Fitting a nanobody to a C40 family peptidase

The target is a C40 family peptidase from Bacillota, possibly one domain of a larger protein. Its binding site pairs a helix bearing tyrosine, glutamate and asparagine with a largely hydrophobic patch of neighbouring strands and loops.

Target sequence: MGVPYVWGGTAPDGWDCSGYTQYVMKENGITIPRTAVEQYNTGTAVNKTDLKAGDLVFFTTYKPGASHVGFYMGDGKFIHASSAAKEVTINSLSEDYYTQHYIGARRYIQ

Starting nanobody: QVQLVESGGGLVQPGRSLRLSCAASGYSIVFMPSAWYRQAPGKQRELVASITLYDKTTYADSVKGRFTISRDNGKNTVYLQMNSLKPEDTAVYYCNVGRTKYWGQGTQVTVSS

Co-folded model of the target and the binder:
Amino acid sequence: MGVPYVWGGTAPDGWDCSGYTQYVMKENGITIPRTAVEQYNTGTAVNKTDLKAGDLVFFTTYKPGASHVGFYMGDGKFIHASSAAKEVTINSLSEDYYTQHYIGARRYIQ
Amino acid sequence: QVQLVESGGGLVQPGRSLRLSCAASGYSIVFMPSAWYRQAPGKQRELVASITLYDKTTYADSVKGRFTISRDNGKNTVYLQMNSLKPEDTAVYYCNVGRTKYWGQGTQVTVSS
């Protein structure tokens, strides 16, 4: 499986995708909104070709718009919290599902 | 459950090098702020080096140019490369992840002739 389990303090089950990103950002002194939609609407847009490690990557999953988010790790990979799997895991942007559902990326400075 | 395990300490002569490792389990260090602290006998625990989200690093003045903090996200491990060791570097070294949230048990570094 992917990266080991991470305890997230703000997610309902501890595995909410945007709760995970908010938690990690908070630990780095960076405030971002609670929901994936707001995180998508607030950050600085980044083209897929310009991705750097630490950028947020967004997908449309169970509802329209930005419904899922993770951190780009470099080398086409991202880390995210899956509420279904109840764990933090690593996937590739090149996987068919994530390629088809990708909607954009955002960068939160400093 | 979260566990941080430090290794790589030991007794070395002045001028030598050591590499400390901090392996995390039950907790992802990916993009988490991480740090090394040390505590010498009779002194307060002090920050030695830190690394954050965009690989921004900081160092105590006493170790700048000699120590390097790094991490390997694939191994879920934080490192401290300690070069040109001096007797005043003698201390227990502690790994910290998540600001003050998670701490290791410490590994002893002794620099003595």

All structures and binding outcomes here are computed, and none is confirmed by measurement. Numbering runs sequentially along each chain, not by an antibody scheme. Each nanobody mutant is compared with the template, the best design so far.

Problem: Glycine 98 in CDR3 grazes target Glu27. Changing it to aspartate leaves binding about equal: true or false?

Solution: False; predicted binding improves, and this becomes the template. Asp98 rests against target Tyr23 and Glu27 and hydrogen-bonds to the tyrosine. That may outweigh the neighbouring negative charges and binder Arg99's lost hydrogen bond to the target backbone.

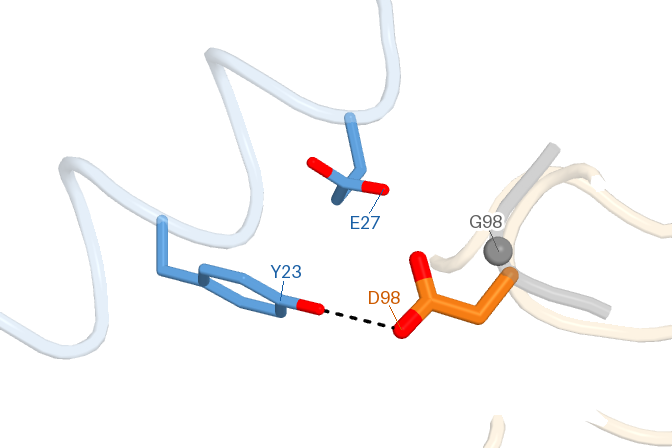
Glycine 98 (gray) to aspartate (orange), with target Tyr23 and Glu27 (blue). Dashes in these pictures mark polar contacts in a single prediction; some don't hold up in repeat predictions, and the text doesn't count them.

Problem: Suppose aspartate 98, against target Tyr23 and Glu27, changes to tyrosine. Is the binder poorer?

Solution: Yes, it is predicted to be. Tyr98 keeps target Glu27 but loses Tyr23, and binder Met32 and Arg99 also lose contacts, suggesting the ring is too bulky here.

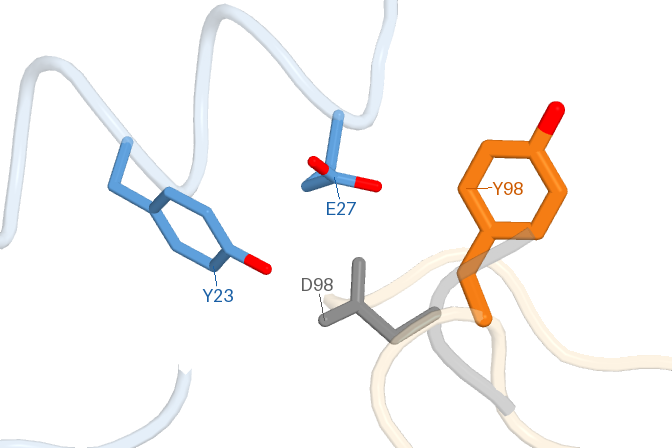
Aspartate 98 to tyrosine, with target Tyr23 and Glu27.

Problem: Phenylalanine 31 in CDR1 covers the target patch around Phe71, Met73 and Ile79, while aspartate 98 bonds to target Tyr23. Would changing them to isoleucine and alanine, respectively, make binding worse or better?

Solution: Neither, by prediction, so the template stays. Ile31 touches target Val24 and Phe71, and Ala98 loses the hydrogen bond. New bonds from binder Tyr54 to target Asp55 may compensate.

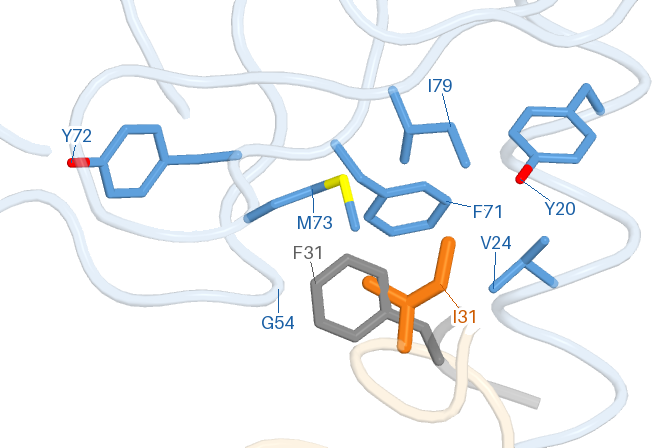
Phenylalanine 31 to isoleucine, with target Val24, Phe71, Met73 and Ile79.

Problem: If threonine 52 in CDR2, which brushes target Asn28, changes to isoleucine, does the nanobody lose grip?

Solution: No, its modelled grip stays about the same. Isoleucine is just as peripheral, and is not kept.

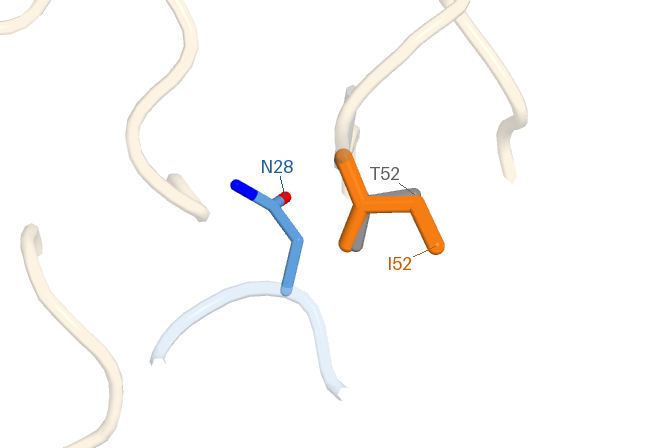
Threonine 52 to isoleucine, with target Asn28.

Problem: Tyrosine 54 touches target Gly54 and bonds to the backbone of target Tyr108; tyrosine 102 skims target Val6. Changing tyrosine 54 to asparagine and tyrosine 102 to histidine leaves binding about equal: true or false?

Solution: False; predicted binding worsens. Asn54 trades its old contacts for target Ile109, while His102 stays marginal. Either change could be responsible.

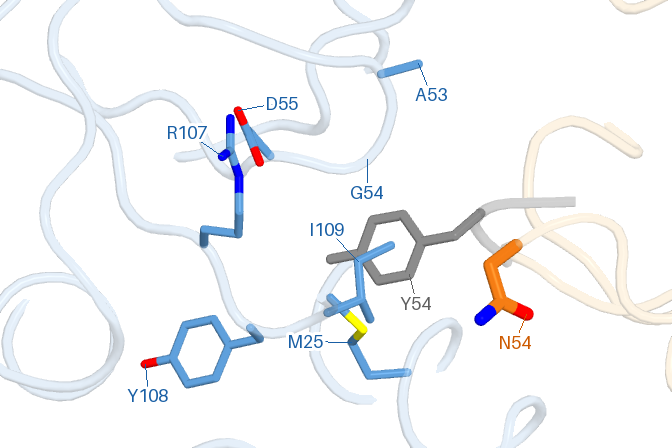
Tyrosine 54 to asparagine, with target Gly54, Tyr108 and Ile109.

Problem: Suppose proline 33, resting on target Glu27, changes to valine. Does binding suffer?

Solution: Yes, it is computed to weaken. Val33 meets target Asn28 instead. Proline's rigid ring may help hold CDR1 in shape.

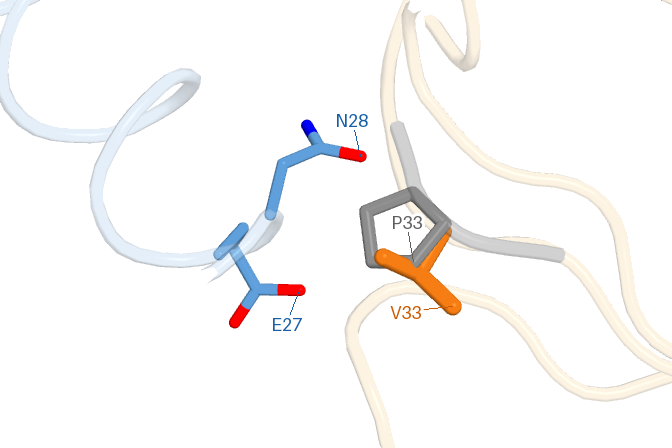
Proline 33 to valine, with target Glu27 and Asn28.

Problem: Phenylalanine 31 sits on the hydrophobic patch, and leucine 53 on target Met25 and Asn28. Would changing them to tyrosine and isoleucine, respectively, hurt or help?

Solution: The pair is predicted to hurt. Ile53 keeps leucine's contacts, while Tyr31 bonds to the target backbone at Gly54 and Tyr72 but leaves Met73 and Ile79. Lost hydrophobic packing is a plausible cause, though neither change is isolated.

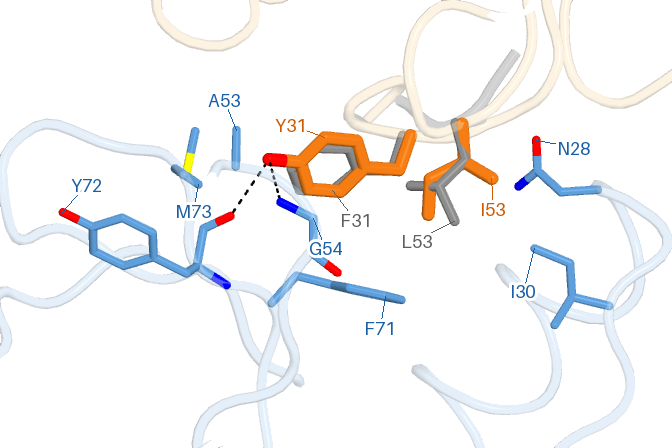
Phenylalanine 31 to tyrosine and leucine 53 to isoleucine, with target Asn28, Gly54, Phe71 and Tyr72.

Problem: Threonine 52 hardly reaches target Asn28, and leucine 53 contacts target Met25 and Asn28. If threonine 52 changes to leucine and leucine 53 to isoleucine, does the grip loosen?

Solution: No, the predicted grip tightens, and both changes join the template. Leu52 remains peripheral, Ile53 adds target Phe71, and binder Pro33 gains target Asn28. Together they may seat the loops more snugly.

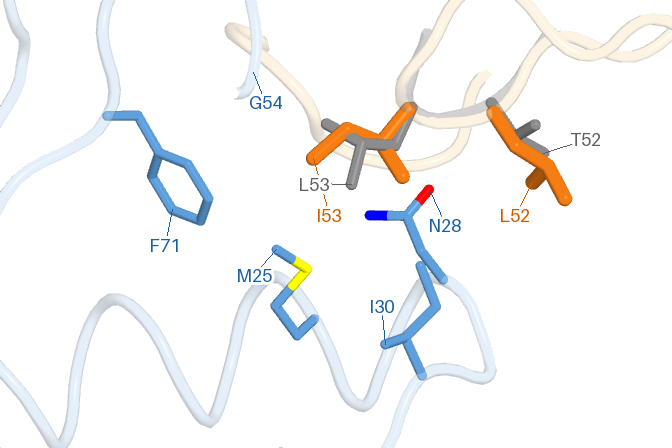
Threonine 52 to leucine and leucine 53 to isoleucine, with target Met25, Asn28 and Phe71.

Problem: Tyrosine 54 now lies against target Gly54 and Tyr108, bonding to the latter's backbone. Changing it alone to asparagine leaves binding about equal: true or false?

Solution: True, as modelled, and the template stands. Binder Asn54 and Ile53 both pick up target Ile109, perhaps offsetting the lost ring.

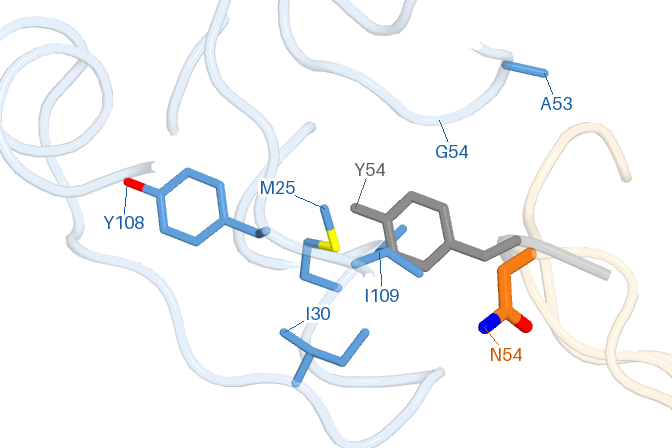
Tyrosine 54 to asparagine, with target Gly54, Tyr108 and Ile109.

Problem: Suppose tyrosine 27, just grazing target Tyr23, changes to arginine, and tyrosine 54, on target Gly54 and Tyr108, to aspartate. Is this a poorer binder?

Solution: Yes, far poorer by prediction, with no reliable binding arrangement to inspect. A charge beside the hydrophobic patch could be costly, but the two changes cannot be separated.

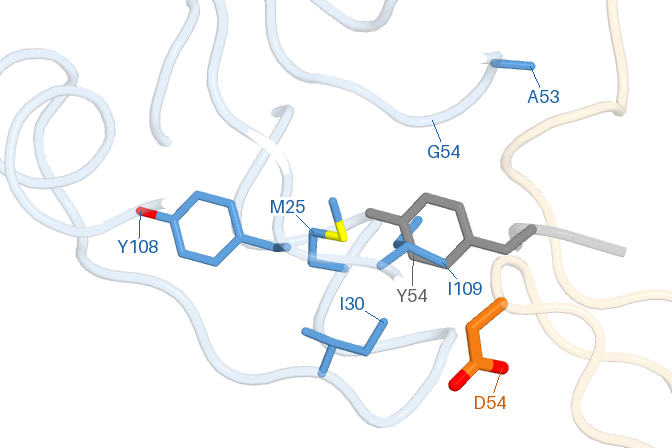
Tyrosine 54 to aspartate, with target Ala53, Gly54, Tyr108 and Ile109.

Problem: Serine 28 lightly touches target Ile79. Would changing it to threonine make binding worse or better?

Solution: Neither, in the prediction. Thr28 reaches target Tyr5 and Val88, but these added contacts bring no evident benefit, and serine stays.

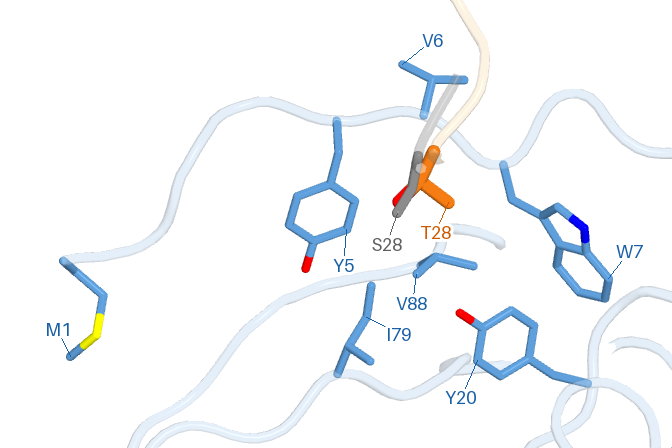
Serine 28 to threonine, with target Tyr5, Ile79 and Val88.

Problem: If proline 33, now against target Glu27 and Asn28, changes to aspartate, does the nanobody lose grip?

Solution: Yes, its computed grip loosens greatly, and its placement becomes uncertain. Like valine, aspartate removes the rigid ring, and it may also repel target Glu27.

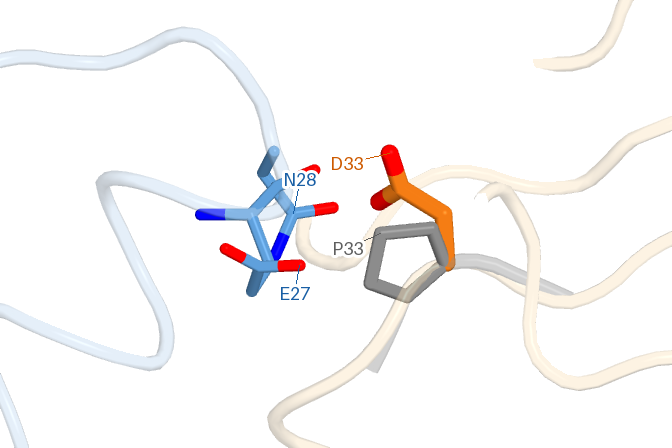
Proline 33 to aspartate, laid onto the earlier design's pose, with target Glu27 and Asn28.

Problem: Tyrosine 27 brushes target Tyr23, and phenylalanine 31 covers the hydrophobic patch. Changing tyrosine 27 to phenylalanine and phenylalanine 31 to methionine leaves binding about equal: true or false?

Solution: True, by prediction, and neither is kept. Phe27 makes no lasting contact. Met31 retains much of the patch, including target Phe71 and Met73, so a flexible hydrophobic chain seems an adequate substitute.

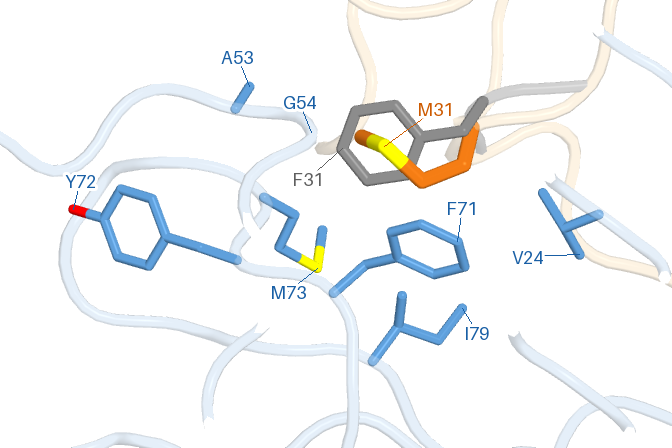
Phenylalanine 31 to methionine, with target Ala53, Gly54, Phe71 and Met73.

Problem: Suppose lysine 101, scarcely touching target Tyr23, changes to arginine. Does binding suffer?

Solution: No, it is expected to be about as good, and lysine stays. Arg101 hydrogen-bonds to target Tyr23, perhaps adding little because binder Asp98 already does.

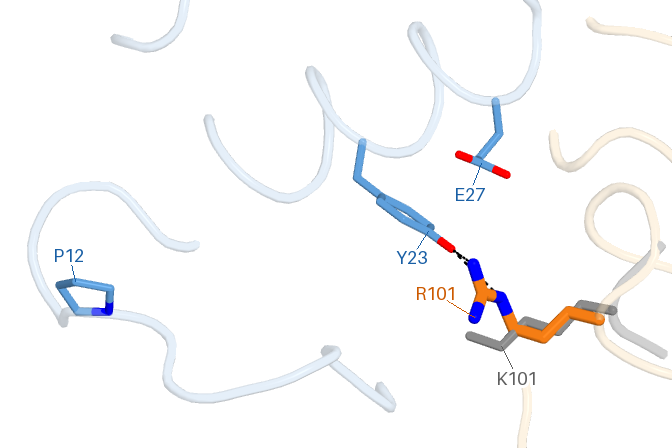
Lysine 101 to arginine, with target Pro12, Tyr23 and Glu27.

Problem: Arginine 99 forms a salt bridge with target Glu27. Would changing it to alanine hurt or help?

Solution: Neither, as computed, so the template holds. Ala99 hardly reaches the glutamate, suggesting the bridge contributes little, as is common when water competes for surface charges.

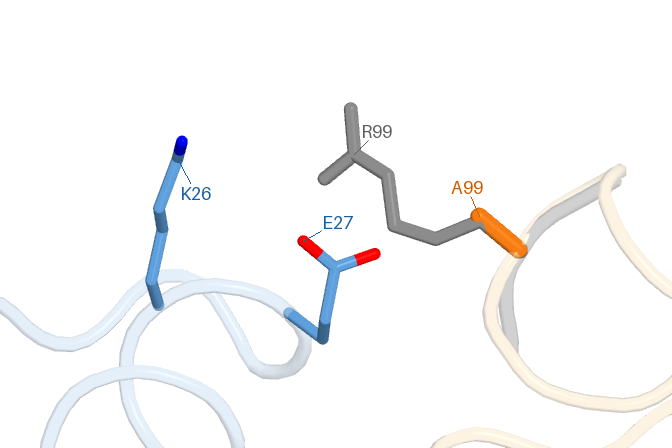
Arginine 99 to alanine, with target Lys26 and Glu27.

Problem: If arginine 99, paired with target Glu27, changes to asparagine instead, does the grip loosen?

Solution: No, the predicted grip is similar, and arginine stays. Asn99 hydrogen-bonds to that glutamate's side chain and backbone. This position appears tolerant.

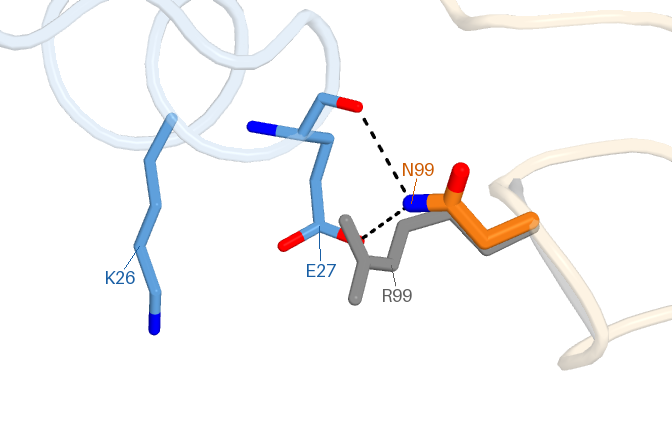
Arginine 99 to asparagine, with target Lys26 and Glu27.

Problem: Tyrosine 54 contacts target Gly54 and Tyr108. Changing it to leucine leaves binding about equal: true or false?

Solution: False; predicted binding improves, and leucine is kept. Leu54 nestles against target Ala53 and Ile109, and binder Ile53 also gains Ile109, although it and Phe31 shed some other contacts. Asparagine reaches target Ile109 without a gain, so leucine's nonpolar surface probably matters.

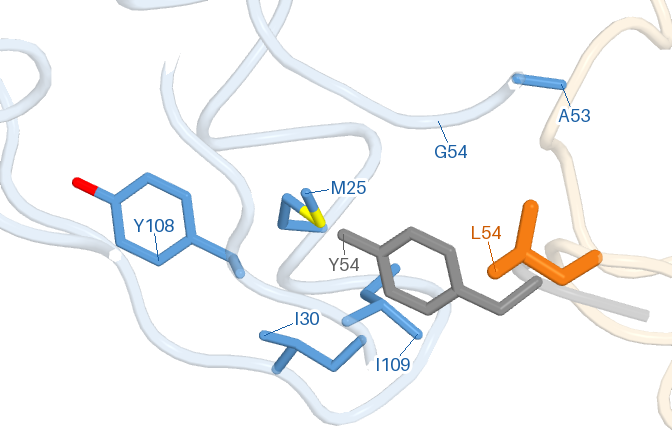
Tyrosine 54 to leucine, with target Ala53, Tyr108 and Ile109.

The best design combines glycine 98 to aspartate, threonine 52 to leucine, leucine 53 to isoleucine and tyrosine 54 to leucine. It is predicted to bind far better than the start, with a confidently modelled interface.

Final sequence: QVQLVESGGGLVQPGRSLRLSCAASGYSIVFMPSAWYRQAPGKQRELVASILILDKTTYADSVKGRFTISRDNGKNTVYLQMNSLKPEDTAVYYCNVDRTKYWGQGTQVTVSS

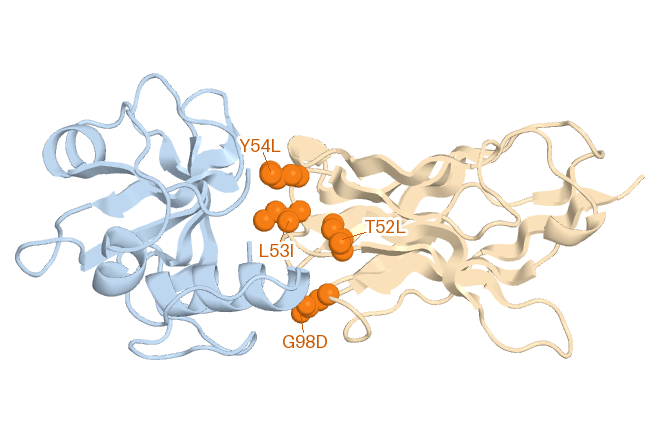
The final complex, with the target pale blue, the binder pale orange and the changed side chains as orange spheres.

For this target, the predictions favor nonpolar side chains over its hydrophobic patch: binder Val30 and Phe31 on target Met73 and Ile79, and binder Ile53 and Leu54 on target Ile109, with binder Leu52 alongside. The backbones of binder positions 31 and 53 hydrogen-bond to target Asn28. Along the helix, where binder Met32 meets target Tyr23 and Val24, they favor proline at binder position 33 and a compact residue at 98, such as aspartate bonding to target Tyr23. Binder positions 28, 99 and 101 tolerate the alternatives tried.

The predictions argue against replacing binder Pro33, especially with aspartate, and against a bulky ring at 98. Less certainly, because the evidence comes from paired changes, they also discourage tyrosine at 31 and charged residues at 27 or 54.